The starting design is a 63-residue minibinder set against the eukaryotic large ribosomal subunit protein uL14.

Target sequence: MDGGEPELPEECHGDVSDAKEHGRGGAAGAKFRTSLALPVGAVMNCADNTGAKNLYVIAVYAIGGRLNRLPSAGVGDMFVACVKKGKPELRKKVMQAVVVRQRKSIRRKDGTIIYFEDNAGVIVNNKGEMKGSAVTGPVSKECADLWPRIASNASSVQ

Starting binder: GIYIQPAKFESEEEFLQFLEIIREQLKLRGFSEEEVDEKGKKGYEIYKNAEDFDKEFNELINQ

Co-folded model of the target and the binder:
């Protein structure tokens, strides 16, 4: 007897348990919803087809030289990011991204208030050109108006 | 301006990649290659030596 059976997988089904700890709705009460859009340290979905599953915010562009409140990124903002889940080659890189959807409400000029079901971004280069070729889900109008290359890859703009 | 929370850099390689992105952003904002190189060198020194990286780096890149 060779001392071991080559057993098929020992419960390596997708690490479902960590999804609850990584902010799928379950973290909603932790911050009491004083709600910045996406501050440094936030994680959002990656909405492009590059193979990145999420984007972690390393740096955001902010107002002036004063730090009166925590800087954050909202729809249409470019930020510096890295990938924490996704293809291995993407997880080794620091890159730039643009927010295409946010859960925090958006006030529009016509007085309407809109928000999206998730926070999501897409990977871009310095010129705003997407690394991927398609965007999954809607792109906010605020993002599409600022970023023509993202808008051209969007299936819908809301 | 650009504001950074760099306590999450896992390695010097990660910082250097970040710094390259910042160099390119400075070029897009109209700084000369000489100014960008100067700021890049100072930025690396701040990463290596500063007590308050966020403050010093943000002041450097927003001059």
């Amino acid at each position: 007897m060779d001392g071991g059976e080559p057993e098929l997988p020992e419960e390596c089904h997708g690490d479902v348990s960590d999804a609850k700890e990584h902010g799928r709705g379950g973290a909603a009460g932790a911050k009491f919803r004083t709600s910045l859009a996406l501050p440094v340290g936030a994680v959002m979905n990656c909405a492009d087809n590059t193979g990145a599953k999420n984007l972690y915010v390393i740096a955001v562009y902010a107002i002036g030289g004063r730090l009166n409140r925590l800087p954050s990124a909202g729809v249409g903002d470019m930020f510096v990011a890295c990938v924490k889940k996704g293809k291995p080659e993407l997880r080794k890189k620091v890159m730039q991204a643009v927010v295409v959807r946010q859960r925090k409400s958006i006030r529009r000029k016509d007085g309407t208030i809109i928000y999206f079901e998730d926070n999501a971004g897409v990977i871009v280069n310095n010129k705003g050109e997407m690394k991927g070729s398609a965007v999954t889900g809607p792109v906010s109008k605020e993002c599409a108006d600022l970023w023509p290359r993202i808008a051209s890859n969007a299936s819908s703009v809301q | 301006g650009i504001y950074i929370q760099p306590a999450k850099f896992e390695s010097e390689e990660e910082f250097l990649q970040f710094l390259e992105i910042i160099r390119e952003q400075l070029k897009l904002r109209g700084f000369s290659e000489e100014e960008v190189d100067e700021k890049g060198k100072k930025g690396y020194e701040i990463y290596k030596n500063a007590e308050d990286f966020d403050k010093e780096f943000n002041e450097l890149i927003n001059q």

All structures and outcomes here are model predictions, and none comes from an experiment.

The binder's N-terminal stretch lies along the target, with I2 on target Y61, Y3 on target A62 and G65, Q5 on target V40 and F9 on target I58. Its E10 forms a salt bridge with target K84. From the first helix, Q17 hydrogen-bonds to the backbone of target K92 and V94, F18 rests on target V80, and I21 covers target V80, V94, M95 and Q96. Further along, Q25 hydrogen-bonds to target Q96 and L28 meets target N126. Every edit is to the binder, and each mutant is made from the parent, the best design so far.

With E14->W + F18->G in place, the binder is predicted to underperform the parent. In the parent's first helix, E14 grazes target V94 and F18 sits on target V80, while the mutant has no reliable pose. Glycine removes a hydrophobic ring and tends to loosen helices, a plausible cost, though the bulky tryptophan may contribute.

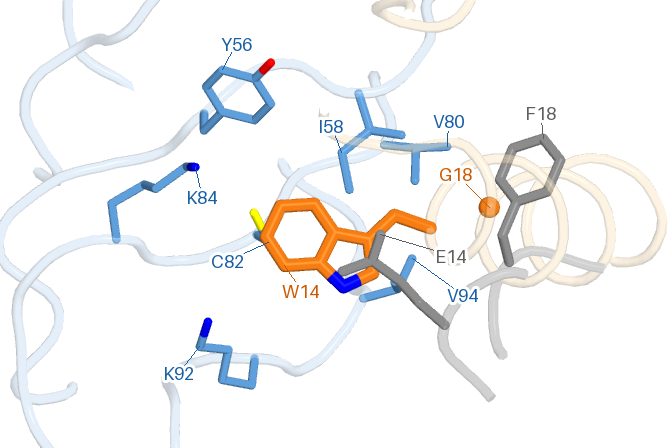
E14->W + F18->G near target I58, V80 and V94, with old side chains gray, new ones orange and target residues blue. The close-ups each come from a single predicted structure, whose polar contacts are dashed; the description keeps to bonds found in a majority of the models.

Applied to this binder, Y3->S + F18->H is predicted to be highly detrimental to binding. The mutant cannot be placed with confidence. Both edits make a contact residue more polar, which may weaken packing at target A62 and G65 and at target V80 together.

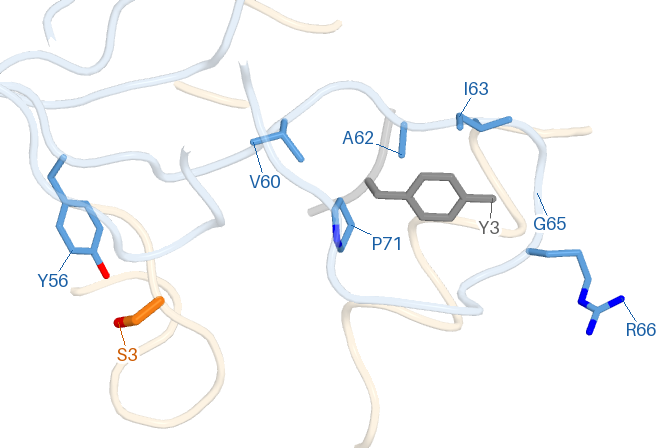
Y3->S, overlaid on the parent's pose, near target A62 and G65.

The F18->S + Q25->V mutant shows poorer predicted binding. Again no dependable pose emerges. Serine is probably a poor partner for target V80, and valine's side chain cannot replace the hydrogen bond from Q25 to target Q96.

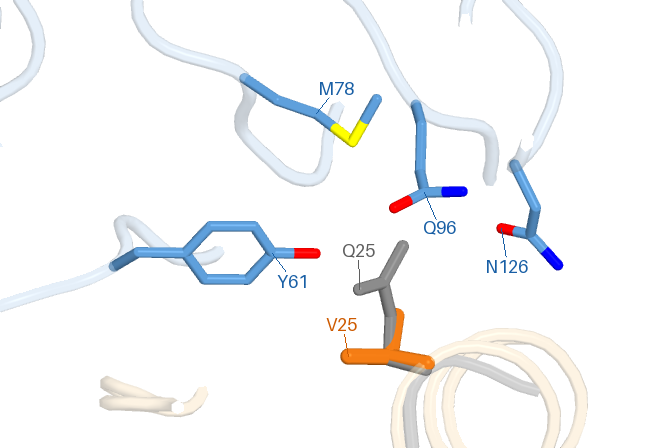
Q25->V, overlaid on the parent's pose, near target Y61, Q96 and N126.

For the Q5->K + E14->Q mutant, the computed strength of binding grows. In the binder's strand, K5 keeps the contact with target V40 and also reaches target P71. In the helix, Q14 settles onto target V94, which glutamate only brushed. A longer reach and the removal of a charge beside a hydrophobic residue could both help. This mutant becomes the parent.

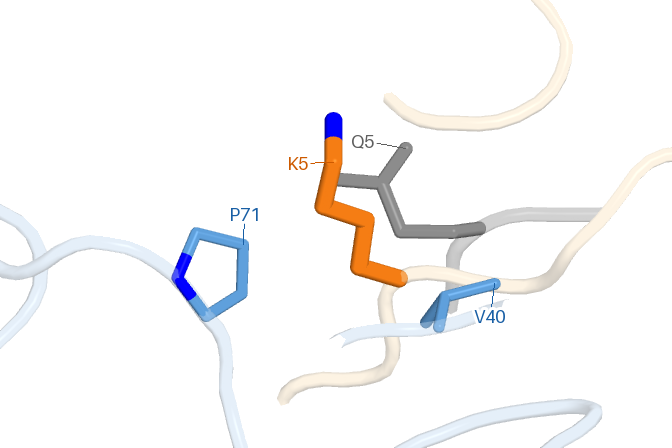
Q5->K by target V40 and P71, with the earlier binder overlaid on the new pose.

With K5->Y + E10->W in place, the modelled binder falls behind the parent. Y5 holds target V40 but loses target P71. In the loop, W10 lies against target C82 and K84 but gives up the salt bridge, suggesting that aromatic bulk is a poor trade for that charge pair.

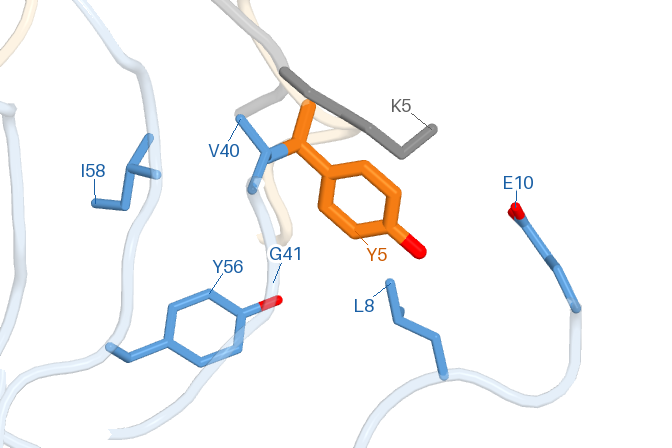
K5->Y near target V40 and I58, with the parent overlaid on the new pose.

F9->S + F18->Y + Q25->E is predicted to be very harmful to binding. In the parent, F9 lightly touches target I58, F18 skims target A59, V80 and V94, and Q25 hydrogen-bonds to target Q96. The mutant's pose is uncertain, so added polarity against a largely hydrophobic surface is only a possible cause.

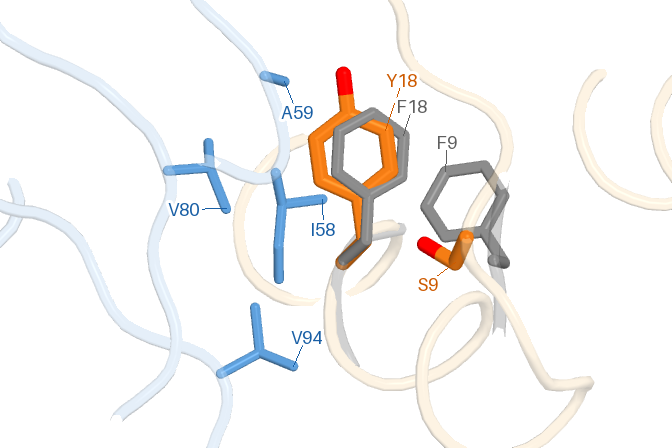
F9->S + F18->Y, overlaid on the parent's pose, near target I58, A59, V80 and V94.

The P6->E + F31->Y + E38->I mutant shows much better predicted binding. Where P6 only grazed target V40, I58 and A59, E6 rests on target V40 and P71 and forms a backbone hydrogen bond with target V60. Neighbouring K5 also pairs with that backbone and gains packing on target V60 and Y61. Proline lacks an amide hydrogen, so replacing it plausibly frees the binder's strand to pair with the target's. Positions 31 and 38 have no lasting target contact before or after, but may help indirectly. All three edits carry forward.

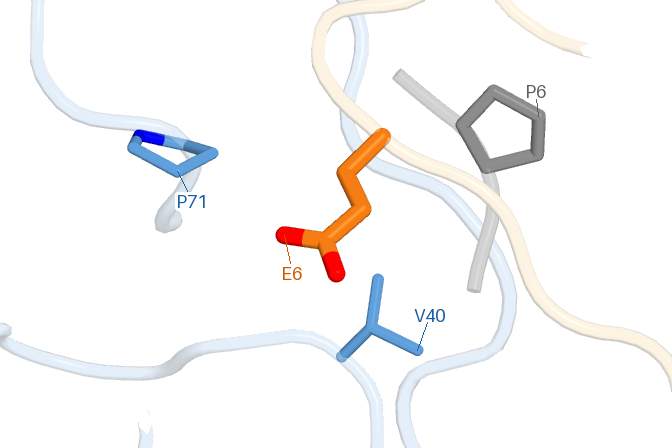
P6->E by target V40 and P71, with the earlier binder overlaid on the new pose.

For the K5->Q + I38->E mutant, predicted binding strength shrinks sharply. Q5 keeps the pairing with target V60 and touches target P71, but loses lysine's contact with target Y61 and its hydrogen bonds to the backbone of target L70 and S72. Position 38 stays off the interface, yet restoring glutamate there could affect the fold, so the loss cannot be assigned to either edit.

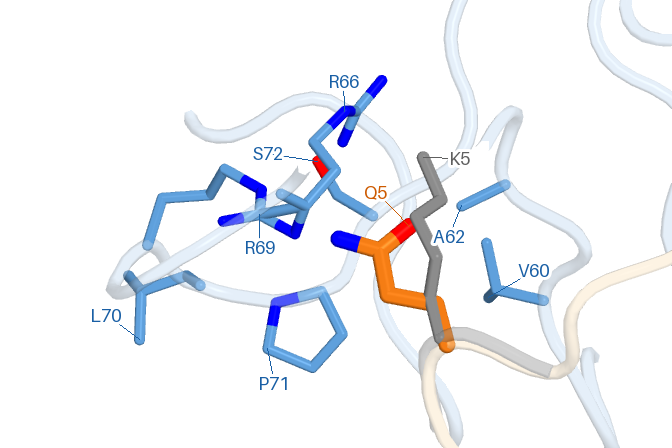
K5->Q among target V60, A62, L70, P71 and S72.

With G43->A + I46->L in place, the binder is expected to underperform the parent. Both sites are in the second helix, and neither engages the target before or after. K5 loses its hydrogen bond to target L70, but the contacts offer little explanation otherwise.

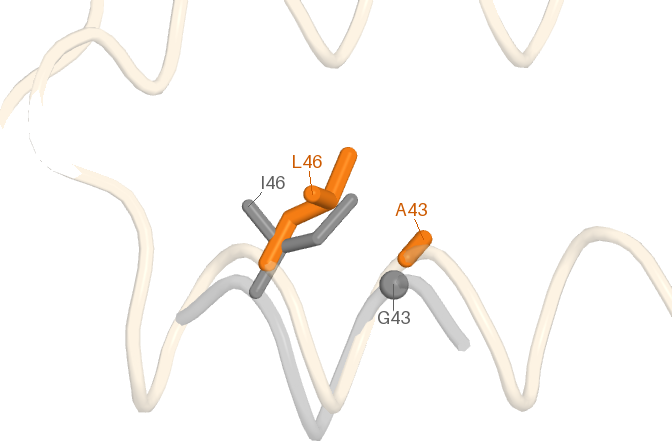
G43->A + I46->L, with no target residue near enough to draw.

Applied to the parent, K5->F + Q14->M is predicted to be strongly detrimental. F5 loses lysine's hydrogen bonds and merely brushes target V40 and I58, while position 14 shifts from target I58 to target K92 and V94. E6 also unpairs from target V60, and A7 and F18 leave target A59. The strand appears to slip, perhaps because the ring fits poorly.

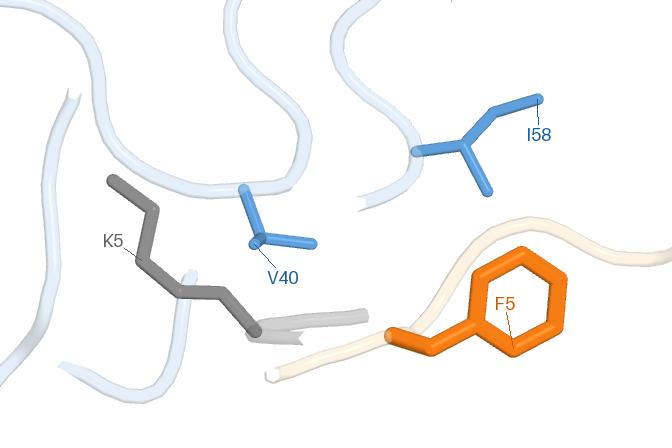
K5->F near target V40 and I58, with the parent overlaid on the new pose.

The K41->E + G43->A + I46->L mutant shows poorer computed binding. None of these second-helix positions holds a target contact in either form. K5 gains packing on target P71, which does not account for the decline.

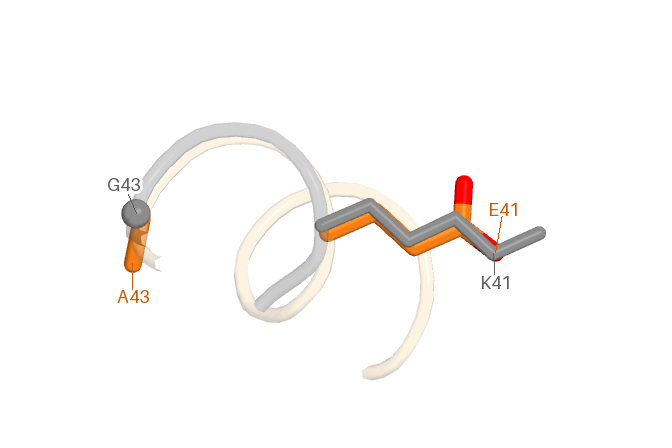
K41->E + G43->A, with no target residue within drawing range.

For the Y3->I + F9->I + L28->F mutant, modelled binding strength drops steeply. I3 preserves the packing and backbone bond with target A62, but I9 scarcely reaches target I58 and F28 loses target N126. Although Q25 gains contact with target Y61, K5 comes away from target V60 and Y61. Poorer fit at several sites may be unsettling the strand pairing.

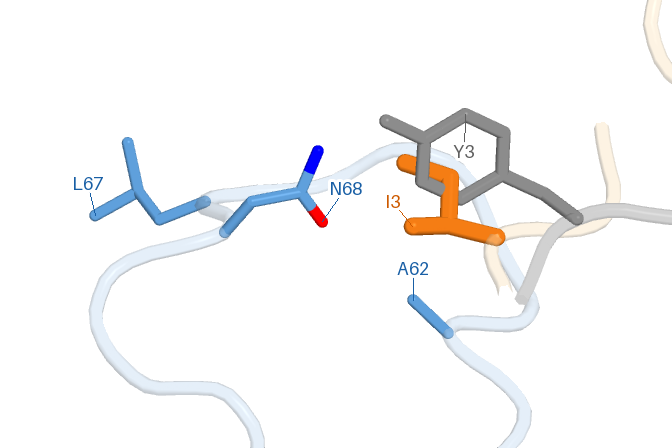
Y3->I beside target A62, L67 and N68.

With K8->Y + F9->W in place, the binder is predicted to fall far short of the parent. K8 lay on target V40 and paired with the backbone of target I58, whereas Y8 only skims target Y56. W9 stays on target I58, and K5 loses its bond to target L70. Adjacent large rings may pry this end of the strand loose.

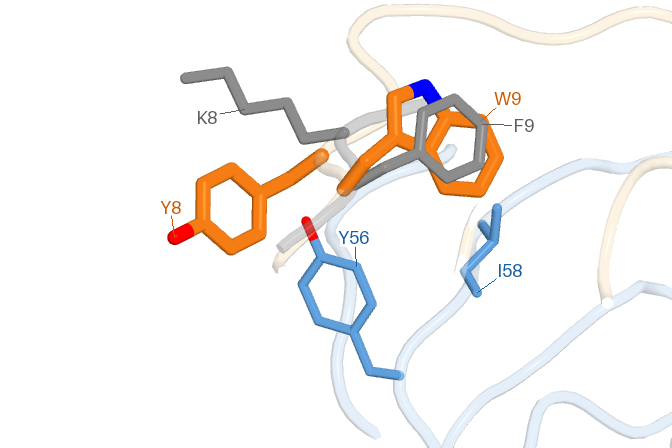
K8->Y + F9->W by target Y56 and I58, with the parent overlaid on the new pose.

K5->E + E10->Q + L28->S is predicted to damage binding severely. E5 is left with just target V40, Q10 loses target Y56 and the salt bridge to target K84, and S28 no longer holds target N126. E6 and A7 also release target V60 and A59. Glutamate may be unwelcome near the backbone carbonyls that suited lysine, but any of these edits could matter.

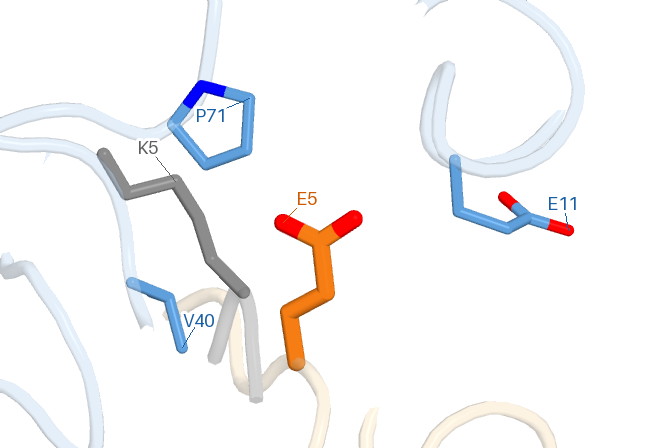
K5->E near target V40 and P71, with the parent overlaid on the new pose.

The K5->I + Q17->F + L28->D mutant shows much poorer predicted binding. I5 stays paired with target V60 and adds target R69 and P71, but drops the hydrogen bonds to target L70 and S72. F17 lies on target K93 and V94 without glutamine's bonds to the target backbone, and D28 hardly meets target N126. The new packing apparently cannot offset these losses.

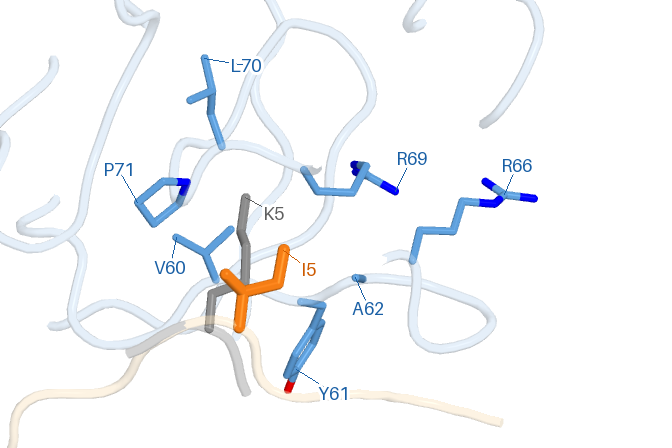
K5->I among target V60, Y61, A62, R69 and P71.

For the G43->A + I46->L + D54->P mutant, the computed strength of binding grows. None of these sites has a lasting target contact, old or new. Elsewhere, Y3 gains target G65, K5 gains target P71 and F18 leaves target A59. Since G43->A + I46->L alone is unfavorable on the same parent, the difference points to P54 in the third helix, perhaps through stiffening of the local backbone. The three edits together make the new parent.

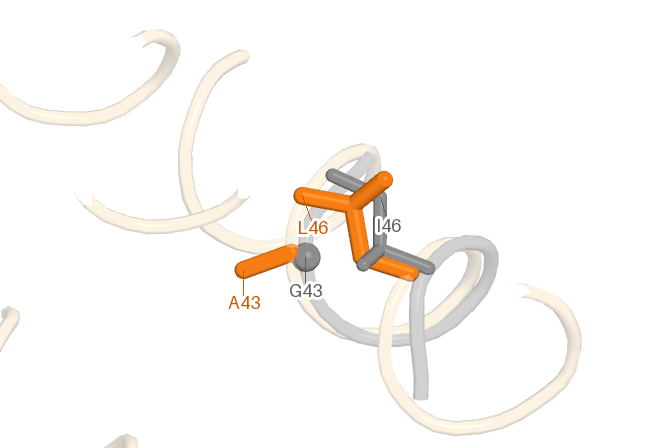
G43->A + I46->L, with no target residue close enough to appear.

With K8->M + I21->S + Q25->F in place, the modelled binder greatly underperforms the parent. M8 loses the backbone pairing with target I58. S21 gives up isoleucine's packing across target V94, M95 and Q96, and F25 trades hydrogen bonds to target Y61 and Q96 for a glancing touch on the former. Y3 and K5 also lose target G65 and L70, respectively. Both strand and helix seem to loosen.

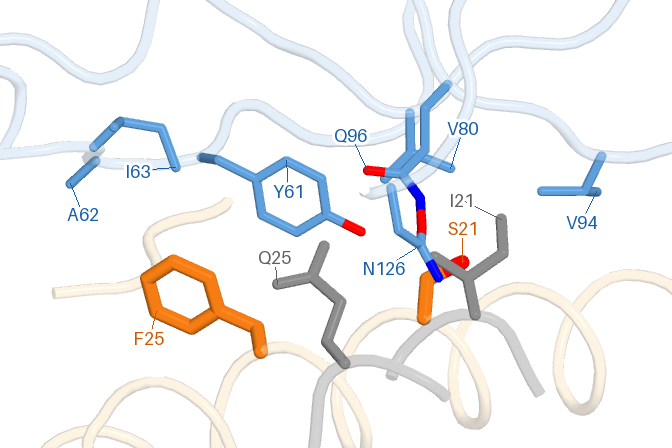
I21->S + Q25->F near target Y61, V80, V94 and Q96.

Applied to this binder, K5->A + E35->S is predicted to be roughly neutral, and the parent stays. A5 keeps the backbone bond to target V60 and packing on target A62 and P71, while position 35 remains off the interface. The bonds to target L70 and S72 vanish, suggesting they are dispensable in this parent, unless S35 compensates.

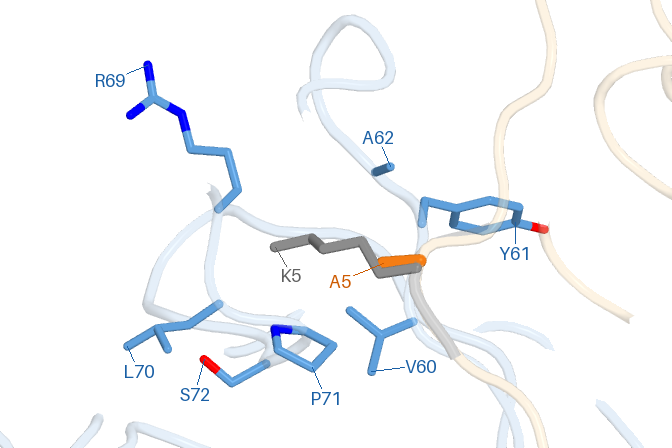
K5->A among target V60, A62, L70, P71 and S72.

The I2->V + K5->I mutant shows poorer predicted binding. Loop position 2 only grazes target Y61 either way. I5 keeps the backbone pairing and adds target R69, but loses packing on target V60 and the bonds to target L70 and S72. Alanine sheds those too without evident cost, so isoleucine's branched shape or the I2->V edit is a likelier cause.

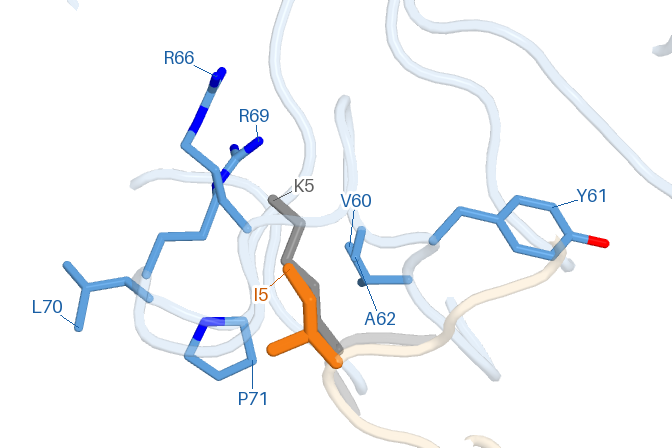
K5->I beside target V60, Y61, R69 and P71.

The best design overall carries Q5->K + P6->E + E14->Q + F31->Y + E38->I + G43->A + I46->L + D54->P. It is predicted to bind far better than the start, with a confidently modelled interface.

Final binder: GIYIKEAKFESEEQFLQFLEIIREQLKLRGYSEEEVDIKGKKAYELYKNAEDFPKEFNELINQ

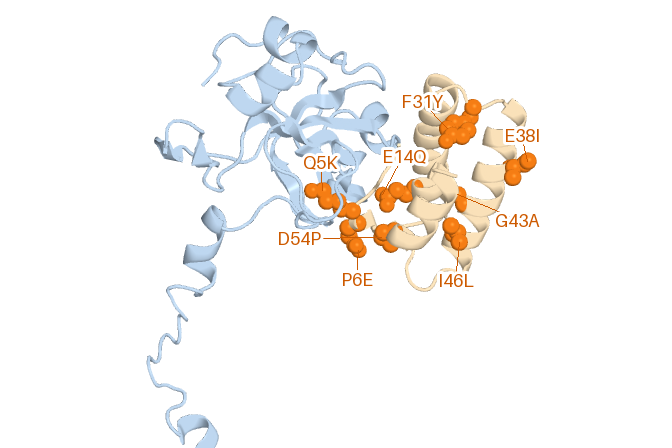
The final complex, with the target pale blue, the binder pale orange and side chains that differ from the start as orange spheres.

The predictions favor a binder that runs its backbone along the target's strand, pairing Y3 with target A62, K5 and E6 with target V60, and K8 with target I58. That argues against proline at binder position 6. Lysine suits position 5 and alanine appears tolerable, while mutants with aromatics, glutamate, glutamine or isoleucine there fare worse. Just past the strand, the favored arrangement has phenylalanine at 9 on target I58 and glutamate at 10 against target Y56 and K84.

On the binder's first helix, the predictions favor hydrophobic F18 and I21 over target V80, V94 and M95, with neutral Q14 alongside and L28 on target N126. Glutamines at 17 and 25 supply hydrogen bonds, the first to the backbone of target K92 and V94 and the second to target Y61 and Q96. Away from the interface, A43 and L46 are favored only in company with P54. Because the edits come in groups, most single-site preferences are inferences, but the pattern advises against small or more polar residues at 18 and 21, hydrophobic replacements at 17 and 25, and large rings at 5 and 8 that may disturb the strand pairing.